# Two Helices Against an Alanine-Rich Face: A Minibinder for a Bacterial tRNA Deacylase

The target is the bacterial Cys-tRNA(Pro)/Cys-tRNA(Cys) deacylase, an enzyme that removes cysteine wrongly loaded onto tRNA(Pro). The site considered here poses a particular chemical problem. Much of it is alanine, in helices around A20–A25 and A161–A162, so it offers apolar surface but few large side chains to grip. Between and around these helices run loops with exposed backbone groups, a few larger apolar residues (L95, L128, P129, L163, L167) and scattered charges (R72, K125, R137, D159). A binder must match small apolar patches and polar edges at once.

The binder is a 64-residue minibinder whose two helices are joined by a loop. Structures and outcomes alike are computed, the outcomes being judged from predicted interfaces; nothing here is measured, and whether any design really binds is unknown.

Target sequence: MGKKRSTKRAATSAATPAIAACIAAGIPHTVFQFPHSDDHFGEEAALWLGEHHGVEPGRIFKTLVVDLHGKRTGLAVAVVPVTGRLNLKAAAKALGAAKAELADPAAASRSSGYVVGGISPLGQKRALPTVIDSSARDHATVFVSGGRRGLDVELSPVDLAALTGALFADVGER

Starting binder sequence: QEESIKELELWGYANFIRFRNILKKRPGGDYSEEIQEKIDKILENFKKRFSPEEIEEALKKYLQ

Predicted starting complex, target first:
Amino acid sequence: MGKKRSTKRAATSAATPAIAACIAAGIPHTVFQFPHSDDHFGEEAALWLGEHHGVEPGRIFKTLVVDLHGKRTGLAVAVVPVTGRLNLKAAAKALGAAKAELADPAAASRSSGYVVGGISPLGQKRALPTVIDSSARDHATVFVSGGRRGLDVELSPVDLAALTGALFADVGER
Amino acid sequence: QEESIKELELWGYANFIRFRNILKKRPGGDYSEEIQEKIDKILENFKKRFSPEEIEEALKKYLQ
């Protein structure tokens, strides 16, 4: 008798562009709502999902916006496990750029349409090139932000890639 | 409320098409057959749920 999941019942109260994209695409997904604090972005999902649902931290992914330079320029999205860091050189290579750096937080918010700490790779305001760390393929499902703090969406990595136009590449570091 | 959800779903579809278009233009497009089949299924399901006119209007409105 776990905490309430509300794939169907949370559509109005938890509706975000990320959840709308999943619904519009007709893909299987589960929405999780959890308590959050002001101080520990990203870790809250891992702790709560681990404690209440037995979720391995490596199945939980964070979304980073990067700024590309050189051959390809502009903003892009990288999705890597919360347990690790983004390898910027690998991200640049995977995305066809000479260099990548973390984007300015204000630019990331403007581009994605989300607030920092709740950026989802799903349903972003602007369509951006996206890379997902290949470790996502090791799992039947993974968790990403649902578009605000305290909200995660569980879905298969193949569906995530299809919804975002992402490629898989080794872009995460332990 | 129902109209708001429908509009949000159509916006989501437009973004999905935008991402797919980026994918088609990407050098060394590495999509597996599995992912391509999933993309095709998503497109077919969407066509069952919305009229061609609704889809075209959403693309015109949101795909810029």
């Amino acid at each position: 008798m776990g905490k309430k999941r509300s794939t169907k019942r949370a559509a109005t109260s938890a509706a975000t562009p990320a959840i709308a994209a999943c619904i519009a695409a007709g893909i299987p997904h589960t929405v999780f709502q959890f308590p959050h604090s002001d101080d520990h972005f990203g870790e809250e999902a891992a702790l709560w999902l681990g404690e209440h649902h037995g979720v391995e931290p490596g199945r939980i992914f964070k979304t980073l916006v990067v700024d590309l330079h050189g051959k390809r320029t502009g903003l892009a999205v990288a999705v890597v496990p919360v347990t690790g860091r983004l390898n910027l050189k690998a991200a640049a290579k995977a995305l066809g750029a000479a260099k990548a750096e973390l984007a300015d937080p204000a630019a990331a918010s403007r581009s994605s349409g989300y607030v920092v700490g709740g950026i989802s790779p799903l349903g972003q305001k602007r369509a951006l090139p996206t890379v997902i760390d290949s470790s996502a393929r090791d799992h039947a499902t993974v968790f990403v932000s649902g578009g605000r703090r305290g909200l995660d969406v569980e879905l298969s990595p193949v569906d995530l890639a299809a919804l975002t136009g992402a490629l898989f590449a080794d872009v995460g570091e332990r | 409320q129902e109209e708001s959800i429908k509009e949000l779903e159509l916006w989501g579809y437009a973004n999905f098409i935008r991402f797919r278009n980026i994918l088609k233009k990407r050098p060394g497009g590495d999509y597996s057959e599995e992912i391509q089949e999933k993309i095709d299924k998503i497109l077919e399901n969407f066509k069952k749920r919305f009229s061609p006119e609704e889809i075209e209007e959403a693309l015109k409105k949101y795909l810029q």

## R26M

R26 lies in the loop that follows the binder's first helix. The starting design has no reliably predicted placement on the target, so no contact can be assigned to this arginine. The replacement exchanges a long charged side chain for a long apolar one.

R26M: predicted binding holds steady versus the baseline, and the starting design is kept. The variant has no dependable placement either, so the contacts cannot say what methionine does here.

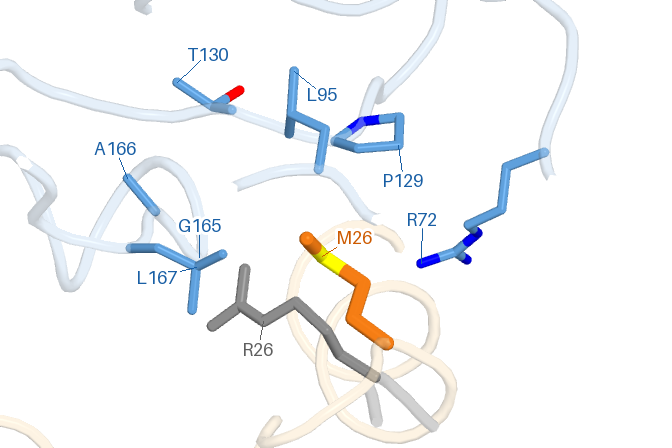
Close-up of R26M, with the old side chain in gray, the new one in orange and target residues including L95, P129 and L167 in blue. Throughout, dashed lines are the polar contacts of just the one model drawn; a bond that most other predictions lack is treated as absent in the text.

## W11R and F19K

Both positions are in the binder's first helix, and both replacements turn a large aromatic residue into a positively charged one. The baseline still lacks a reliable placement, so the old contacts are unknown.

It seems that the W11R and F19K variant binds the target far more strongly than the baseline, as a prediction, and it becomes the new baseline. The complex now has a defined interface. R11 hydrogen-bonds to the backbone of the target's G123 and lies against K125. K19 rests on A127, L128 and T164, with hydrogen bonds to T130 and the backbone of T164. Polar side chains probably suit this mixed surface better than aromatic ones, though the pair was tested together and neither can be credited alone.

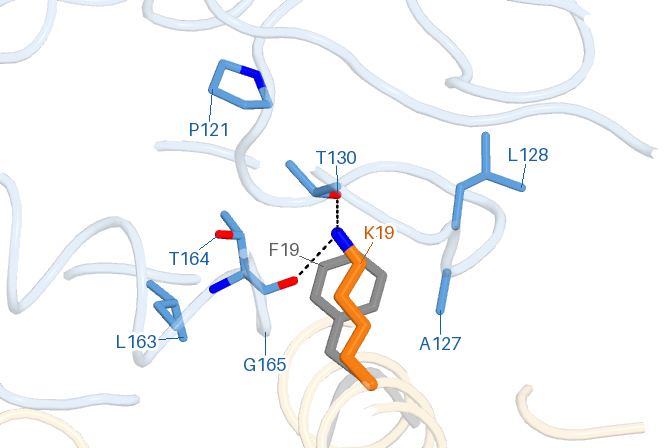
Close-up of F19K, with target residues A127, L128, T130 and T164 among those drawn.

## K19T and K38W

K19 makes the contacts just described. K38, in the second helix, lies along the target's V158 and D159 and forms a salt bridge with D159. One replacement shortens a side chain and removes its charge; the other puts a bulky aromatic in place of a lysine.

As a result of K19T and K38W, predicted affinity toward the target is lost, by a large margin, and the baseline stands. The variant has no reliable placement. Losing two positive charges, one of them paired with D159, is a plausible cause, but the two effects cannot be separated.

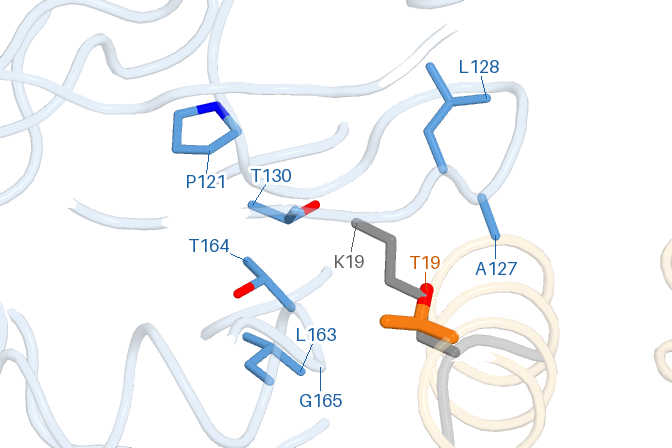
Close-up of K19T, the variant laid onto the earlier design's pose, with target residues A127, L128, T130 and T164 among those drawn.

## F16L

F16, in the first helix, sits against the target's L163. Leucine keeps the position apolar but is smaller and not aromatic.

The binder is altered by F16L, and its predicted grip on the target is loosened, so the baseline is kept. L16 has only marginal contact with A162, L163 and G165. Elsewhere, E9 loses A20 and R11 loses its hydrogen bond to G123, while K19 gains contacts with L128 and G165. As the only replacement, this is fair evidence for phenylalanine, probably because its larger surface covers L163 better.

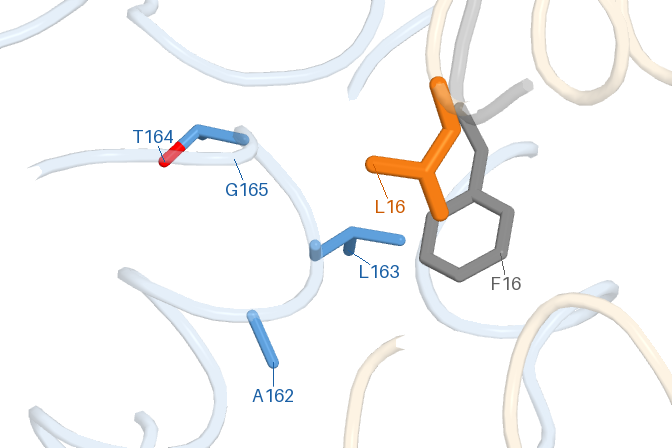
Close-up of F16L beside target residues A162, L163, T164 and G165.

## I5V, L8E, E34Y and F46Y

In the first helix, I5 has no consistent target contact and L8 rests on P17. In the second, E34 lies against V158 and F46 covers A24 and A25. The replacements trim I5, put a negative charge at 8, and place tyrosines at 34 and 46.

The I5V, L8E, E34Y and F46Y change is predicted to hurt binding badly, and the baseline is retained. No placement is reliable enough to show new contacts. L8E and F46Y both add polarity where the binder meets apolar surface, which may contribute, but four simultaneous changes leave the cause open.

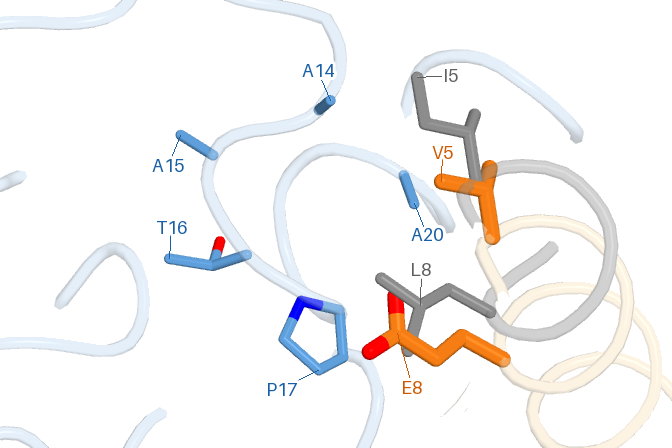
Close-up of L8E and I5V, with target residues A14, A15, T16, P17 and A20.

## G29T

G29 is in the loop between the helices and has no consistent contact with the target. Threonine adds a small branched side chain.

G29T: predicted binding holds steady versus the baseline, which is not changed. T29 makes only slight contact with L167. That fits a position at the margin of the interface, where a small addition has little to act on.

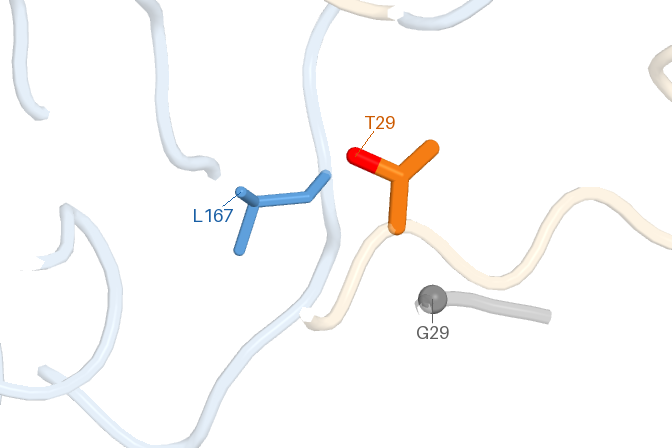
Close-up of G29T beside the target's L167.

## K38R

K38 again lies along V158 and D159, with its salt bridge to D159. Arginine keeps the positive charge but carries it on a larger, flatter group.

It seems that the K38R variant binds the target more strongly than the baseline, by prediction, and it is carried forward. R38 keeps the D159 salt bridge and its contact with V158. In the same model, the binder's Y31 gains contact with G165 and a hydrogen bond to its backbone. Since this is a single replacement, the predicted gain belongs to it, though how much comes through Y31 is unclear.

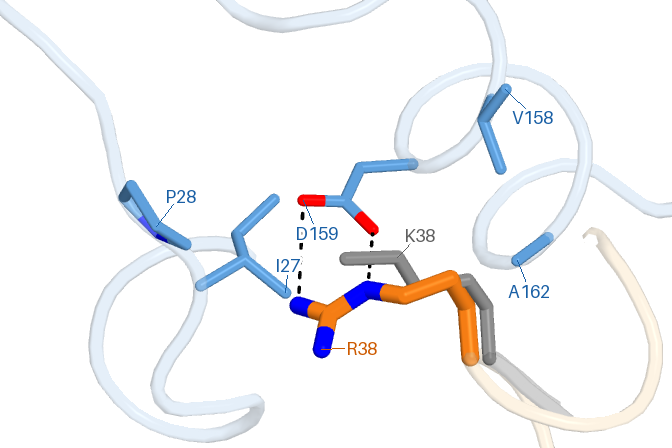
Close-up of K38R, with target residues I27, P28, V158, D159 and A162.

## I22V, Y31R, N45Q and F50R

I22, in the first helix, has light contact with A127. Y31, in the loop, lies on G165 and hydrogen-bonds to the backbones of G165 and A166. N45, in the second helix, covers A25 and hydrogen-bonds to its backbone; F50, just beyond that helix, grazes A24. The replacements trim I22, lengthen N45 and introduce two arginines.

As a result of I22V, Y31R, N45Q and F50R, predicted affinity is lost, again by a large margin, and the baseline stays. The variant has no reliable placement. Several contacts are disturbed at once, so no single replacement can be blamed.

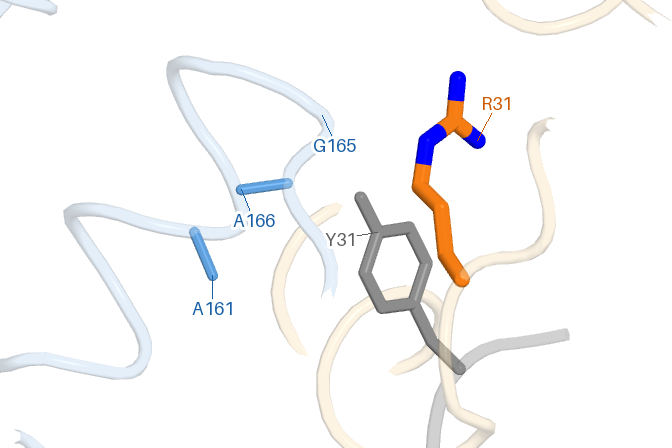
Close-up of Y31R beside target residues A161, G165 and A166.

## E9F, N15W, Y31N and I35M

E9 lies against A20 and A24. N15 touches A127 and hydrogen-bonds to the backbones of Q124 and K125. Y31 contacts G165 and A166 as before, and I35 meets A162 and F168. The replacements bring in two large aromatics, a shorter polar residue and a flexible apolar one.

The binder is altered by E9F, N15W, Y31N and I35M, and its predicted grip is greatly loosened; the baseline stands. F9 adds I23 to its contacts, but W15 has none of asparagine's hydrogen bonds, N31 loses the target, and M35 exchanges F168 for V158. The lost polar contacts may outweigh the added apolar one, although the replacements are not separable.

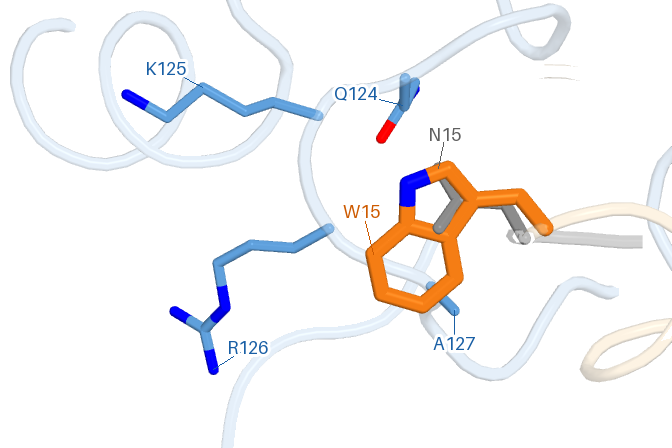
Close-up of N15W, with target residues Q124, K125, R126 and A127.

## R26M on the current baseline

The replacement tried first on the starting design is now made in a binder with a defined placement. Here R26 lies against the target's L167.

The R26M change is predicted to help binding, and it joins the baseline. M26 reaches L95 and P129 as well as L167, and nearby I22 gains contact with A127, L128 and P129. An uncharged, flexible side chain likely suits this apolar pocket better than arginine.

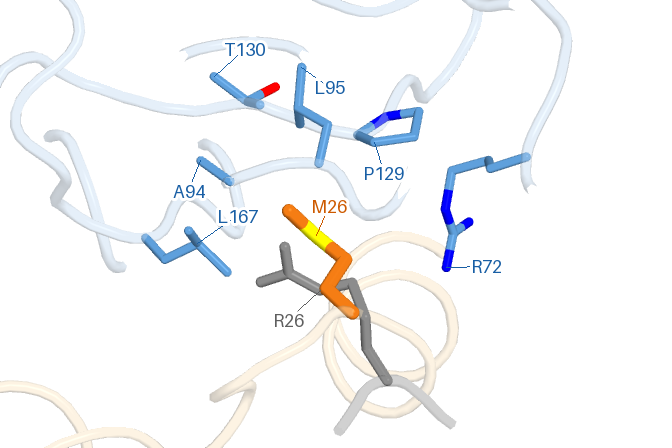
Close-up of R26M, the old binder laid onto the new pose, with target residues L95, P129 and L167 among those drawn.

## I5E

I5, near the start of the first helix, has no consistent target contact. Glutamate makes it polar and negatively charged.

I5E: predicted binding deteriorates versus the baseline, and isoleucine is kept. E5 finds no consistent contact either. E9 loses A20 and R11 loses its hydrogen bond to G123, while P27 gains L95. These shifts accompany the decline, but do not show how residue 5 causes it.

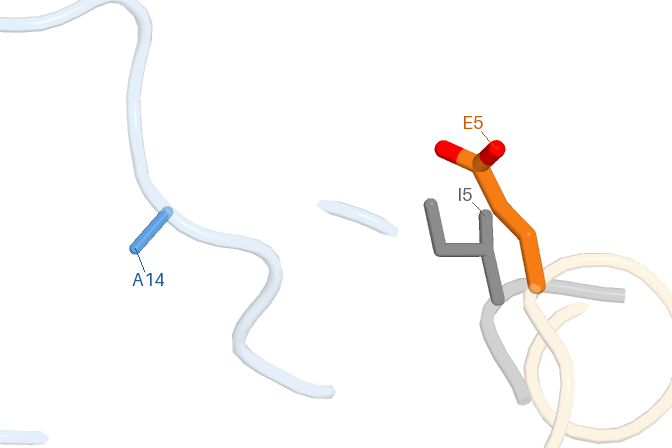
Close-up of I5E beside the target's A14.

## E9I, R11Y, N15Y and N45T

E9 touches A20 and A24; R11 lies on K125 and hydrogen-bonds to G123's backbone; N15 touches A127 and hydrogen-bonds to the backbones of Q124 and K125. N45 covers A25 and G26, hydrogen-bonding to both backbones. The replacements remove two charges and both asparagines.

It seems that the E9I, R11Y, N15Y and N45T variant binds the target far less strongly than the baseline, as predicted, and it is set aside. I9 keeps only A24, Y11 and T45 lose consistent contact, and Y15 retains just the hydrogen bond to Q124. The loss of polar contacts with exposed backbone is a likely contributor, shared among the replacements.

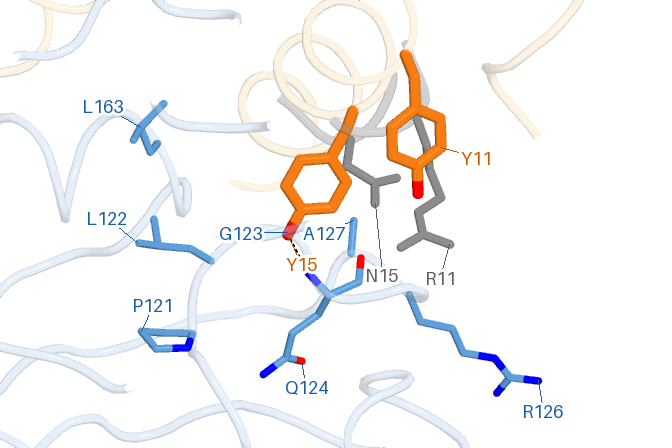
Close-up of N15Y and R11Y, with target residues G123, Q124 and A127 among those drawn.

## I5E, E9M, Y31D and I39M

I5 still has no consistent contact, E9 touches A20 and A24, Y31 lies on G165, and I39, in the second helix, meets A162. The replacements introduce two acids and two methionines.

As a result of I5E, E9M, Y31D and I39M, predicted affinity toward the target is gained, and all four are carried forward. M9 now reaches A20, I23 and A24, M39 adds G165 to A162, and E5 meets A14, while D31 has no consistent contact. Flexible methionines may fit these small residues well. I5E was unfavorable alone, so its part in this gain is uncertain.

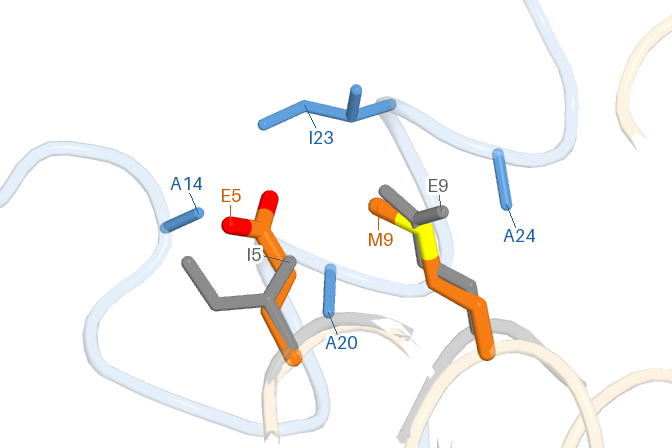
Close-up of E9M and I5E, with target residues A14, A20, I23 and A24.

## L8F, R11I, E34L and R38M

L8 rests on P17 and R11 on K125. E34 touches V158 and forms a salt bridge with R137; R38 touches V158 and A162 and pairs with D159. The replacements enlarge L8 and remove three charges.

The binder is altered by L8F, R11I, E34L and R38M, and its predicted grip is loosened; the baseline is kept. F8 spreads over T16, P17 and A20, and M38 still covers V158, D159 and A162, but both salt bridges are gone and I11 and L34 lose consistent contact. Extra apolar contact apparently does not repay the missing charge pairs.

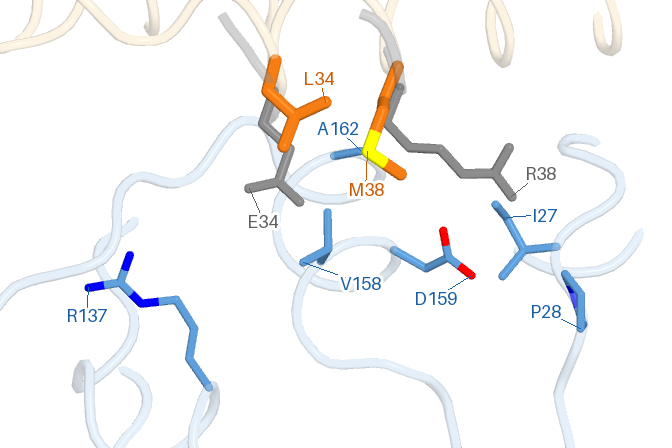
Close-up of R38M and E34L, with target residues R137, V158 and D159 among those drawn.

## L8E and I42L

L8 rests on P17, and I42, in the second helix, meets A25, I27, A162 and L163. One replacement adds a negative charge; the other only changes the shape of an apolar side chain.

The L8E and I42L change is predicted to hurt binding, and neither is retained. E8 has only a faint contact with P17, and L42 loses A162. A charge facing proline is the likelier handicap, but the pair is not resolved.

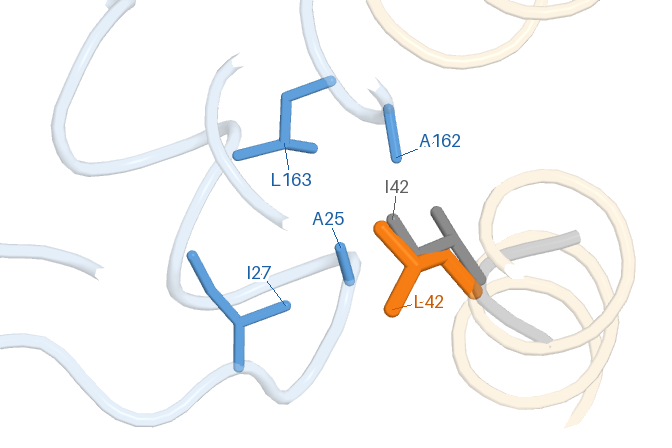
Close-up of I42L, with target residues A25, I27, A162 and L163.

## R11W, K19H, I22L and R38N

R11 lies on K125, K19 on A127 and T164, and I22 on A127, L128 and P129. R38 touches V158 and A162 and pairs with D159. The replacements shorten two basic side chains, return an aromatic to position 11 and reshape I22.

R11W, K19H, I22L and R38N: predicted binding deteriorates sharply versus the baseline, which stands. W11 and H19 actually keep or add contacts, but L22 loses P129, and N38 has a hydrogen bond to D159 instead of a salt bridge. The weaker charge pairing may matter; contact alone does not explain the size of the drop.

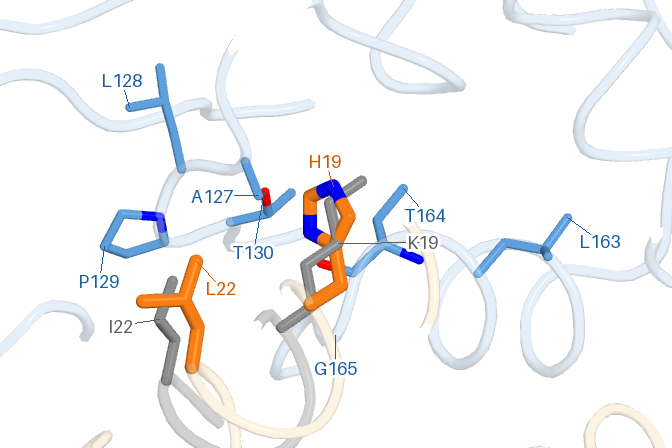
Close-up of K19H and I22L, with target residues A127, L128, P129 and T164 among those drawn.

## K25S

K25, near the end of the first helix, hydrogen-bonds to the target's R72 through its own backbone. Serine is shorter and uncharged.

It seems that the K25S variant binds the target about as strongly as the baseline, by prediction, so lysine stays. S25 keeps the backbone hydrogen bond and adds another to R72. A contact made by the backbone can survive a change of side chain, which fits the neutral result.

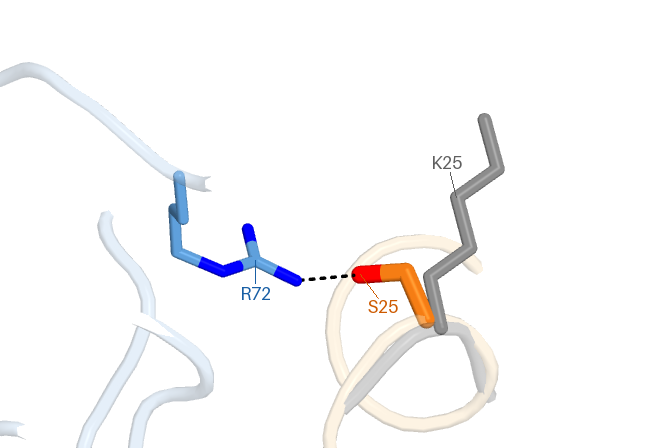
Close-up of K25S beside the target's R72.

## The best design

The best design is the variant that took in I5E, E9M, Y31D and I39M, on top of W11R, F19K, K38R and R26M. It is predicted to bind far better than the starting design.

Final binder sequence: QEESEKELMLRGYANFIRKRNILKKMPGGDDSEEIQERMDKILENFKKRFSPEEIEEALKKYLQ

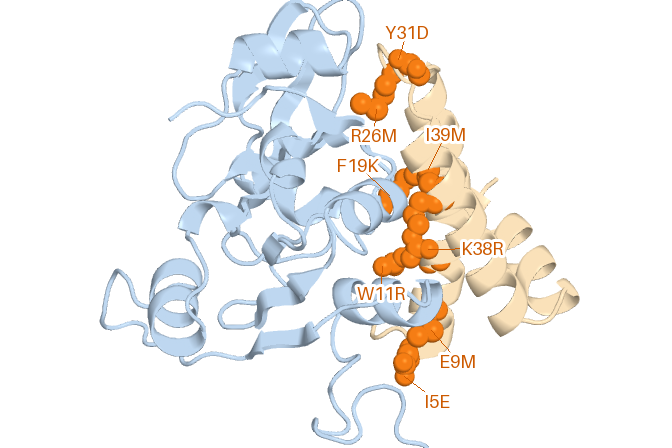
The whole final complex, with the target in pale blue, the binder in pale orange and the side chains that differ from the start as orange spheres.

## What this target wants from a binder

The predictions favor an apolar core with polar contacts around it. In the first helix, F16 should stay aromatic against L163, the clearest single-site lesson there. L8 suits P17, and acid at that position appears only in weakened variants. Methionine at 9 covers A20, I23 and A24 in the best design. In the loop, M26 suits L95, P129 and L167, a gain seen only once the binder had a defined placement. In the second helix, I35, M39, I42 and F46 cover the alanines and their apolar neighbors.

Around that core, position 38 wants a positive charge facing D159, and arginine is predicted to outdo lysine. E34 pairs with R137, while N15 and N45 reach exposed backbone; every variant that replaces these residues loses ground, though always alongside other changes. Basic residues at 11 and 19 are favored on the same cautious terms.

What to avoid is trading these polar contacts for bulk, or putting charge against P17. Positions 25 and 29 tolerate the replacements tried, and position 5 remains unsettled, since glutamate there is unfavorable alone yet present in the best design.